User: The target is PqqD, coenzyme PQQ synthesis protein D from Bacillaceae: MAMGALANQYVTQAAGNVVSQMGSEKVMFNTARGKYYNLGETGGEIWDIMAGPVQIKDIVARLQETYNVSESECRYQVEVFLEMMRKEELIVLGE
The starting nanobody is: QVQLVESGGGLVQSGDSLRLSCTASGRTNIIYKMGWYRQAPGKRRELVADIYNNGRTNYADSVKGRFTISRDNTKDTVYLQMNSLKPEDTAVYYCNARILFETDGYWGKGTQVTVSS

In silico complex, binder last:
Amino acid sequence: MAMGALANQYVTQAAGNVVSQMGSEKVMFNTARGKYYNLGETGGEIWDIMAGPVQIKDIVARLQETYNVSESECRYQVEVFLEMMRKEELIVLGE
Amino acid sequence: QVQLVESGGGLVQSGDSLRLSCTASGRTNIIYKMGWYRQAPGKRRELVADIYNNGRTNYADSVKGRFTISRDNTKDTVYLQMNSLKPEDTAVYYCNARILFETDGYWGKGTQVTVSS
């Protein structure tokens, strides 16, 4: 699978989660499944970015700008994190 | 994947200064923040200071104006300059490196700082 194909995909928050800010980090509760998720600092930042539909490449660009990390490693880590969120049904993928 | 090596702890008197250092090795290209935490006996580990890759810093209120966090040009070594030390600063000081999407990151083994009156 080409990594570049995922970059143009849109993602957004799924409904049904209650989010609390705890210092610089976020903790989330999914009401339907009764499950807690610790998003941390950088996961919480991505969550906020996905309040509206956003392309994965733009998430990567925002994190690079904010944290000054290498592009390829940042992209990889974002994609791994978003796949976990997709499996837990916390995000919605779009076209 | 990331190893942290601390140095610079010791026993000093009230009013003295110490400088701690922490060097990261391994997969350091995904570290976005490094910092220092401390834990005194019977207390919870607390943030002392941290520094982001972009240079932004944070300090606990109890150390503002006395402690300064900085790092070298490679961004793999951070320093904590501790001035005007007080007995209340006595603790084990731990280096921490945070990486993207991990909530805890990597920790050093800690270095003891003891400030006698």
């Amino acid at each position: 699978m080409a990594m570049g194909a995922l970059a143009n995909q849109y993602v957004t928050q799924a409904a049904g989660n209650v989010v609390s800010q705890m210092g610089s980090e976020k903790v989330m509760f999914n009401t339907a499944r009764g499950k807690y998720y610790n998003l941390g600092e950088t996961g919480g930042e991505i969550w906020d970015i996905m309040a509206g539909p956003v392309q994965i490449k733009d998430i990567v660009a925002r994190l690079q700008e904010t944290y000054n990390v290498s592009e390829s490693e940042c992209r990889y880590q974002v994609e791994v994190f978003l796949e976990m969120m997709r499996k837990e049904e916390l995000i919605v993928l779009g076209e | 994947q990331v190893q942290l090596v601390e140095s610079g702890g010791g026993l000093v008197q009230s009013g003295d200064s110490l400088r701690l250092s922490c060097t990261a090795s391994g997969r350091t290209n995904i570290i976005y923040k490094m910092g220092w935490y401390r834990q005194a006996p019977g207390k919870r580990r607390e943030l002392v200071a941290d520094i982001y890759n972009n240079g932004r810093t944070n300090y606990a209120d109890s150390v503002k104006g006395r402690f300064t966090i900085s790092r070298d040009n490679t961004k793999d070594t951070v320093y904590l300059q501790m001035n005007s030390l007080k007995p209340e600063d006595t603790a084990v000081y731990y280096c921490n490196a945070r990486i993207l999407f991990e909530t805890d990151g990597y920790w050093g083994k800690g270095t003891q700082v003891t400030v006698s009156s």
How does it sit?

Expert: Numbering sequentially along each chain, the nanobody's CDR3 rests Leu100 and Phe101 among the target's helices. Its Tyr32 and Lys33 in CDR1 and Tyr52 in CDR2 converge on target Glu41, while its Arg27 and Arg98 pair with target Glu73 and Glu25. All structures and outcomes here are computed, with each effect judged from a model's assessment of the interface and nothing measured in a lab.

User: What does N29S/D104E do to the nanobody?

Expert: Asn29 in CDR1 grazes target Val69, Ser70 and Glu73; Asp104 in CDR3 has no lasting contact. The variant is predicted to be tolerated, with little change. Ser29 only brushes target Val69 and Glu104 stays free, so neither position seems to contribute much. The start remains the working design.

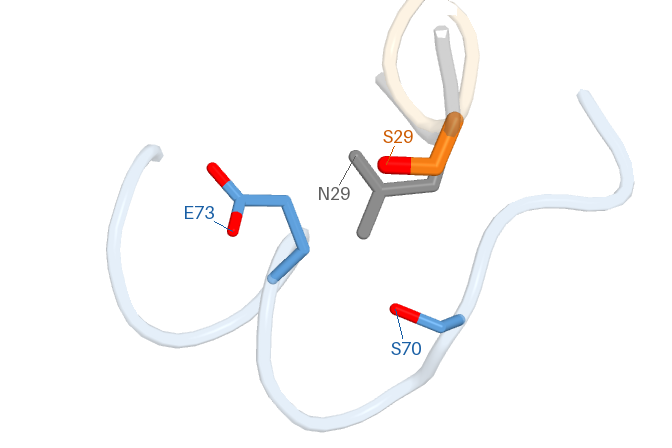
N29S near target Ser70 and Glu73, with the old side chain gray, the new one orange and target residues blue. Only one of the repeated predictions is pictured each time, with dashes for its possible hydrogen bonds; a bond that most other predictions lack is treated as absent in the text.

User: And F101L/D104E?

Expert: Phe101 fills a largely hydrophobic pocket formed by target Thr42, Gly43, Ile46, Leu63, Gln77, Val78 and Phe81; Asp104 is free. This pair is predicted to be advantageous and becomes the working design. Leu101 keeps the backbone hydrogen bond to target Thr42 and the pocket contacts except Gly43 and Leu63. Binder Leu100 shifts from target Gln77 toward Tyr67. Since Glu104 touches nothing steadily, a better leucine fit is plausible, though not isolated.

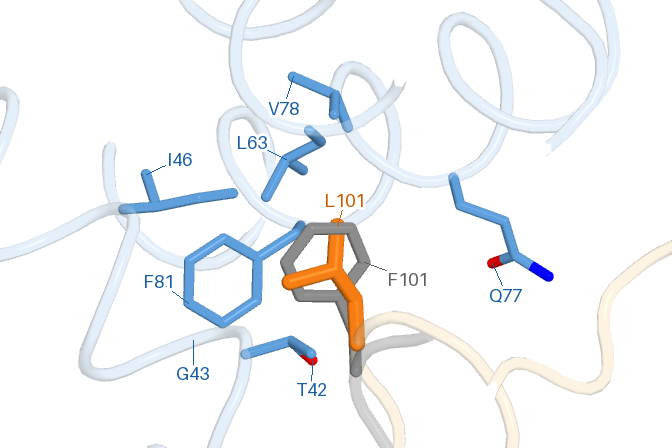
F101L among target Thr42, Ile46, Leu63, Val78 and Phe81.

User: What about L101G/E104D?

Expert: Leu101 occupies that pocket, and Glu104 has no regular partner. The change is predicted to be severely damaging. No reliable binding mode emerges, probably because glycine leaves the pocket empty.

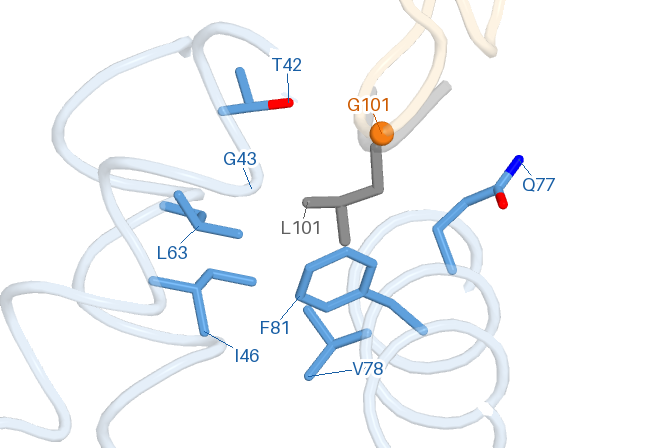
L101G laid onto the earlier pose, by target Ile46, Val78 and Phe81.

User: How does Y52D/L101S fare?

Expert: Tyr52 hydrogen-bonds to target Glu41 and leans on Tyr67, while Leu101 sits in the pocket. Heavy damage is predicted, and the model cannot place the binder with confidence. Aspartate could repel target Glu41, and serine is small and polar for the pocket; either might suffice.

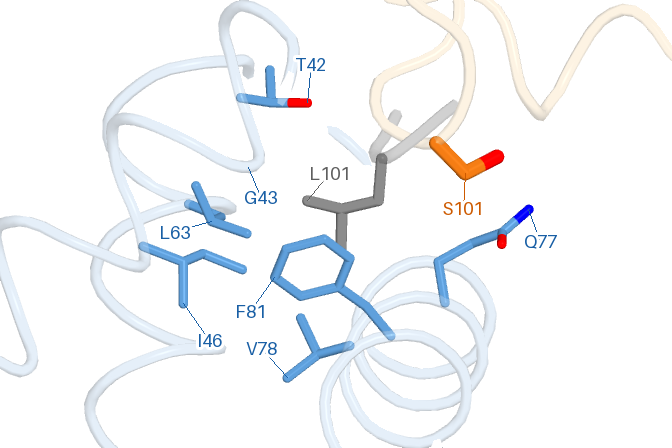
L101S laid onto the earlier pose, by target Thr42, Ile46 and Phe81.

User: And I99R/L101F?

Expert: Ile99 in CDR3 skims target Gln77, near the pocket holding Leu101. The variant is predicted to be damaging. Arg99 finds no stable partner, Phe101 reaches target Leu63 but loses Phe81, and binder Leu100 leaves target Cys74. This fits a preference for leucine at 101, although arginine may share the blame.

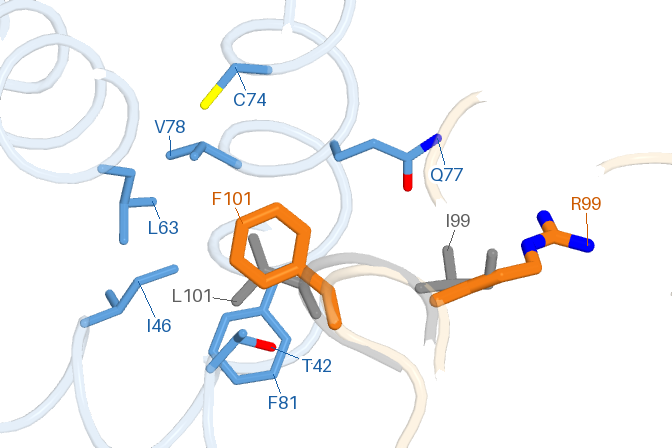
L101F and I99R near target Leu63, Cys74, Gln77 and Phe81.

User: What happens with Y52A/N53E?

Expert: Tyr52 engages target Glu41 and Tyr67; Asn53 lightly meets the target loop from Tyr67 to Val69. The pair is predicted to be very damaging. The binder docks differently, with Ala52 disengaged and Glu53 just grazing target Thr42. Losing the ring and adding negative charge near an acidic surface could both contribute.

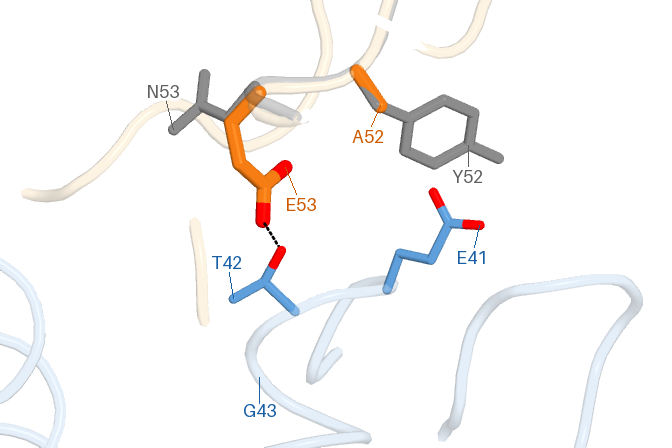
N53E and Y52A near target Glu41, Thr42 and Gly43, with the old binder laid onto the new pose.

User: What of Y32F/T103I?

Expert: Tyr32 hydrogen-bonds to target Glu41 and rests against Thr42 and Tyr67. Thr103 in CDR3 lies on the target strand at Asn38 and Leu39. These edits are predicted to be damaging. Phe32 stays in place without the hydrogen bond, and Ile103 retains only target Asn38. The missing hydroxyl is a plausible but unproven cause.

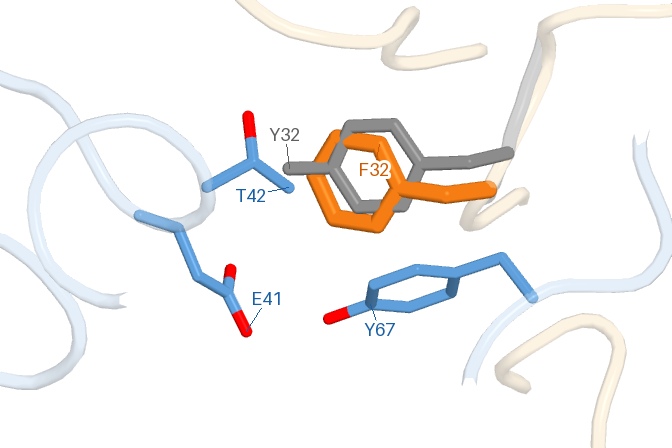
Y32F beside target Glu41, Thr42 and Tyr67.

User: And R98W/L101I?

Expert: In the working design, Arg98 only brushes target Glu25, and Leu101 fills the pocket. The prediction is severely damaging, with no dependable pose. Tryptophan trades charge for bulk, and isoleucine branches closer to the backbone than leucine, so either could disturb CDR3.

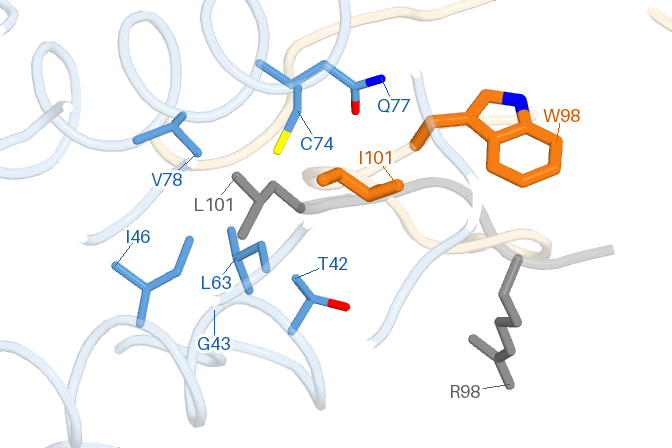
L101I and R98W, with target Thr42, Ile46, Gln77 and Val78.

User: How about Y32Q/Y52V?

Expert: Both tyrosines hydrogen-bond to target Glu41 and contact Tyr67. Replacing them is predicted to be highly damaging. The complex becomes uncertain, likely because neither replacement offers a ring and a hydroxyl together.

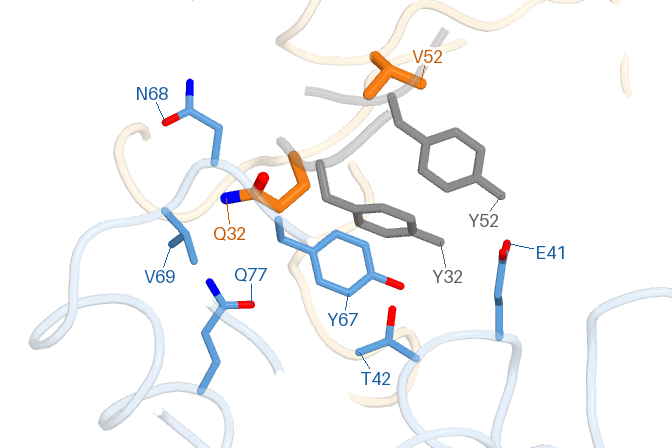
Y32Q and Y52V near target Glu41, Thr42 and Tyr67.

User: And Y32P alone?

Expert: Tyr32 spans target Glu41, Thr42 and Tyr67. Proline here is predicted to be very damaging, leaving no trustworthy pose. This isolates position 32, although proline may distort CDR1 as well as remove the tyrosine's contacts.

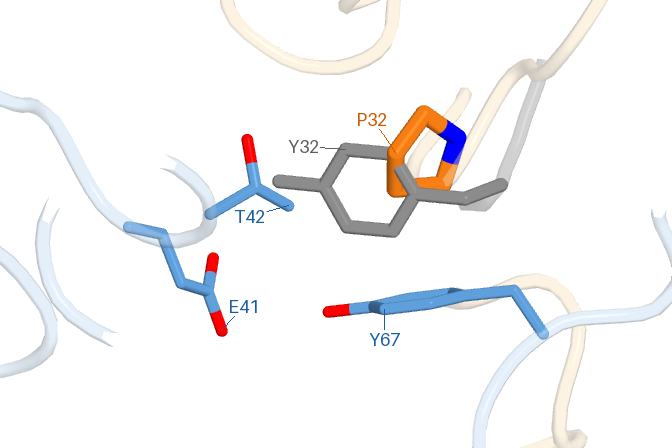
Y32P by target Glu41, Thr42 and Tyr67.

User: What does G105A do?

Expert: Gly105 in CDR3 has no consistent target contact. The edit is predicted to be advantageous and joins the working design. Ala105 also stays clear, but binder Tyr32 and Asn53 gain packing against target Glu41 and Tyr67, respectively. Alanine may steady the loop by limiting backbone freedom; its own contacts cannot explain the gain.

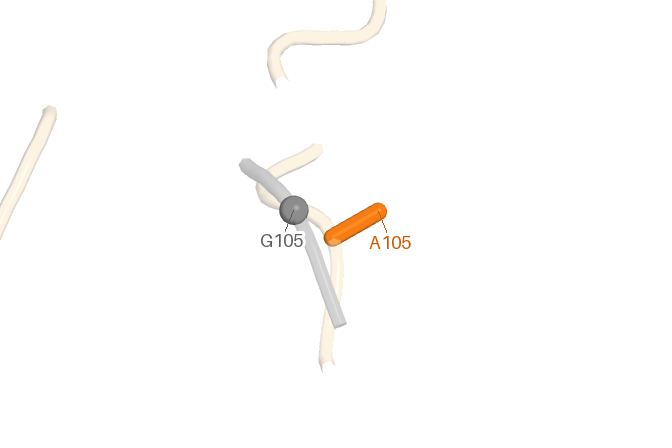
G105A, with no target residue close enough to draw.

User: And L101G/A105G?

Expert: Leu101 is in the pocket and Ala105 is off the interface. Together these edits are predicted to be severely damaging. No convincing pose remains, probably reflecting an emptied pocket and perhaps a looser loop.

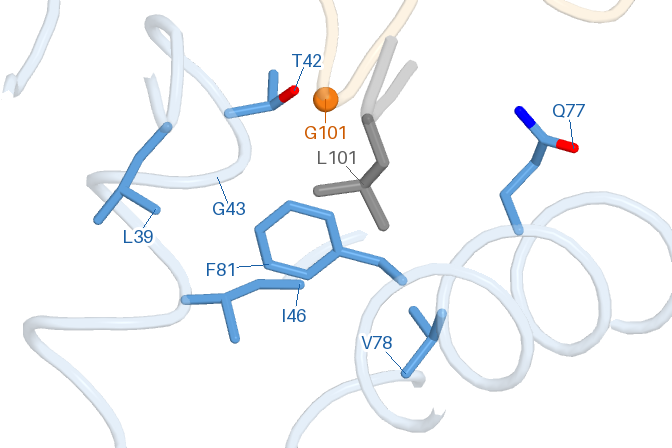
L101G laid onto the earlier pose, near target Leu39, Ile46 and Phe81.

User: What about L100D/E102L?

Expert: Leu100 contacts target Thr42, Tyr67 and Cys74, and has a backbone hydrogen bond with Gln77, which binder Glu102 skims. Major damage is predicted, and the binder's placement becomes unreliable. Burying aspartate where leucine sat is the likelier cost, but the edits are not separated.

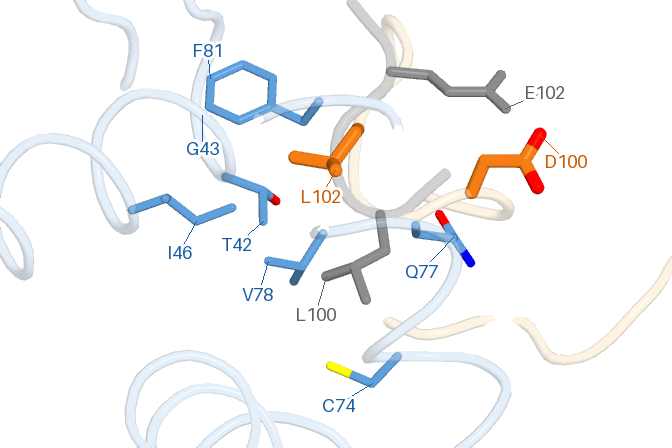
E102L and L100D near target Thr42, Cys74 and Gln77.

User: And L101G by itself?

Expert: Leu101 touches target Thr42, Ile46, Gln77, Val78 and Phe81. Removing its side chain is predicted to be very damaging. The model finds no credible pose, so this edit alone could account for the earlier Gly101 results, presumably through lost packing and added flexibility.

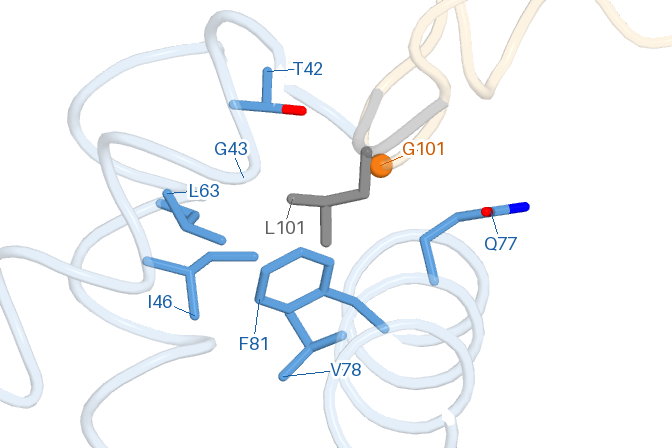
L101G among target Thr42, Ile46, Gln77, Val78 and Phe81.

User: How does K33N/T103E do?

Expert: Lys33 forms a salt bridge with target Glu41, and Thr103 lies against target Asn38 and Leu39. The variant is predicted to be strongly damaging, with no settled pose. Both edits make the binder more negative, which probably suits this acidic surface poorly.

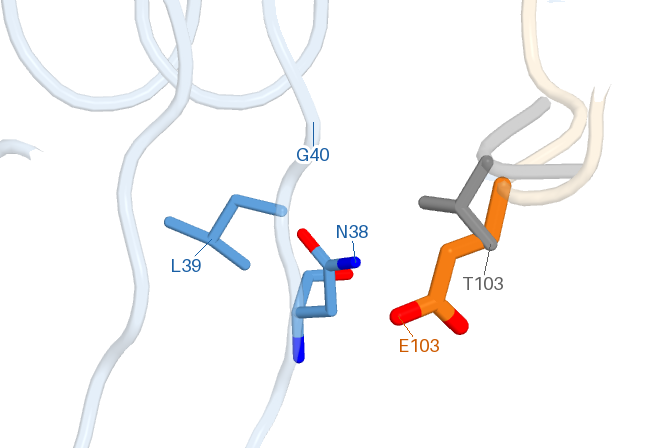
T103E laid onto the earlier pose, beside target Asn38, Leu39 and Gly40.

User: And R27K/N54Q?

Expert: Arg27 in CDR1 pairs with target Glu73, and Asn54 in CDR2 hydrogen-bonds to target Thr66's backbone. The pair is predicted to be tolerated, with no real gain, so the working design stands. Gln54 keeps its bond. Lys27 loses the salt bridge, but binder Asn29 now bonds to target Glu73, perhaps compensating. Binder Asn53 switches from target Tyr67 to Asn68.

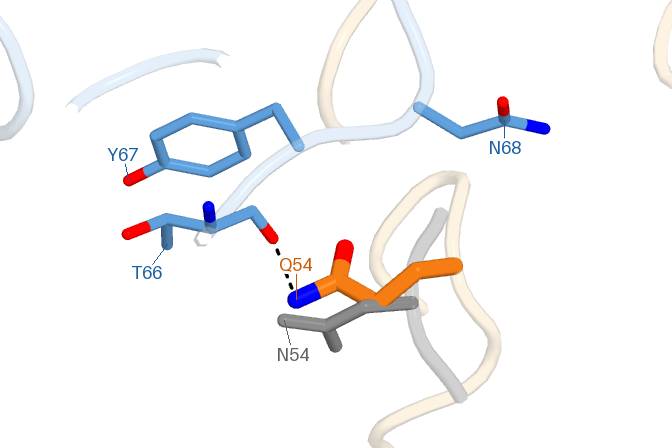
N54Q near target Thr66, Tyr67 and Asn68.

User: What about I99L/T103P?

Expert: Ile99 grazes target Gln77, and Thr103 meets target Asn38 and Leu39. This variant is predicted to be advantageous and becomes the working design. Leu99 brushes target Thr42, while Pro103 keeps Asn38. Binder Asn29 gains a hydrogen bond to target Glu73 as binder Ile30 leaves it, and binder Asn53 bonds to target Asn68's backbone instead of Tyr67's. Similar shifts brought no gain with R27K/N54Q, so proline stiffening CDR3 may matter more, though neither edit is isolated.

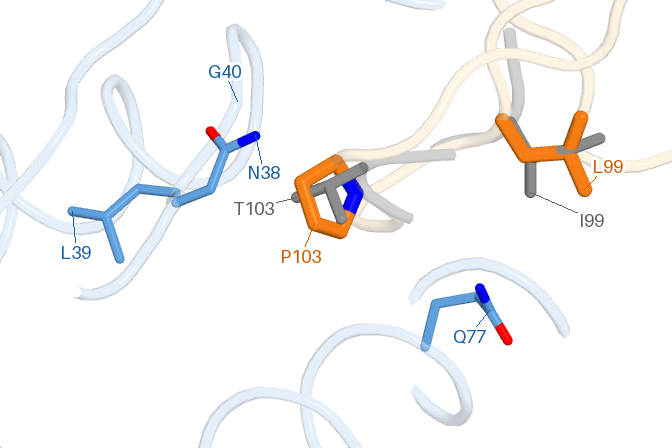
T103P and I99L near target Asn38, Leu39, Gly40 and Gln77.

User: And I30Q/N53Y?

Expert: Ile30 in CDR1 rests on target Gln77, and Asn53 bonds to target Asn68's backbone. The change is predicted to be very damaging. Gln30 touches target Glu73 and Gln77, but Tyr53 only skims Tyr67 and Asn68. Binder Asn29 loses packing against target Glu73, and binder Leu100 loses its bond with target Gln77. The replacements may unsettle the neighboring loops.

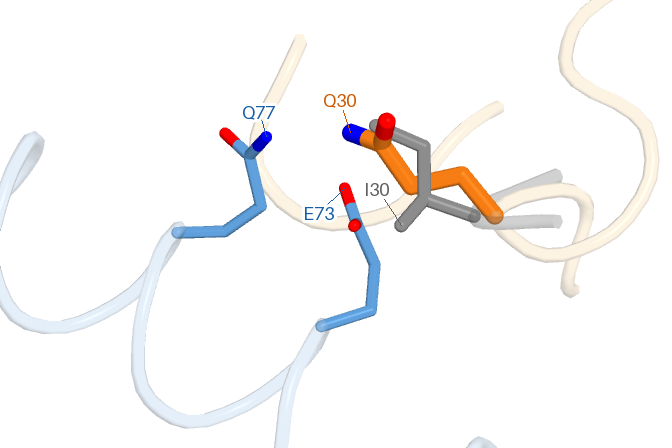
I30Q beside target Glu73 and Gln77.

User: Which design comes out best overall?

Expert: The one carrying I99L/F101L/T103P/D104E/G105A, all in CDR3. Its modelled interface is confident, and it is predicted to be far better than the start.
Its sequence is: QVQLVESGGGLVQSGDSLRLSCTASGRTNIIYKMGWYRQAPGKRRELVADIYNNGRTNYADSVKGRFTISRDNTKDTVYLQMNSLKPEDTAVYYCNARLLLEPEAYWGKGTQVTVSS

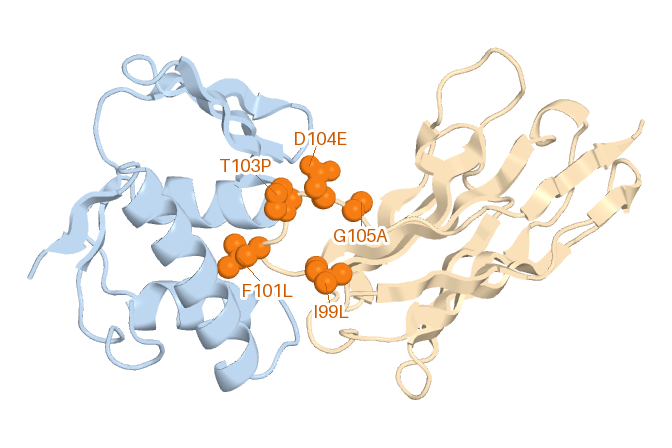
The final complex, with the target pale blue, the binder pale orange and side chains differing from the start as orange spheres.

User: What does this target want from a binder?

Expert: The predictions favor leucine at binder position 101, in the pocket lined by target Ile46, Val78 and Phe81, with hydrophobic Leu100 alongside against target Thr42 and Cys74. They favor binder Tyr32, Tyr52 and Lys33 around target Glu41, supplying hydroxyls and a positive charge, with the rings against target Tyr67. Compact amides at binder positions 53 and 54 suit the target's backbone, and binder Arg98 complements target Glu25. Ala105, and Pro103 together with Leu99, may help by shaping CDR3, while binder positions 27, 29 and 104 appear to accept mild substitutions.

They disfavor glycine at binder position 101 and proline at 32. From paired edits, they also caution against losing either tyrosine, adding bulk at 53 or 98, and placing acidic side chains near target Glu41 or against the hydrophobic patch.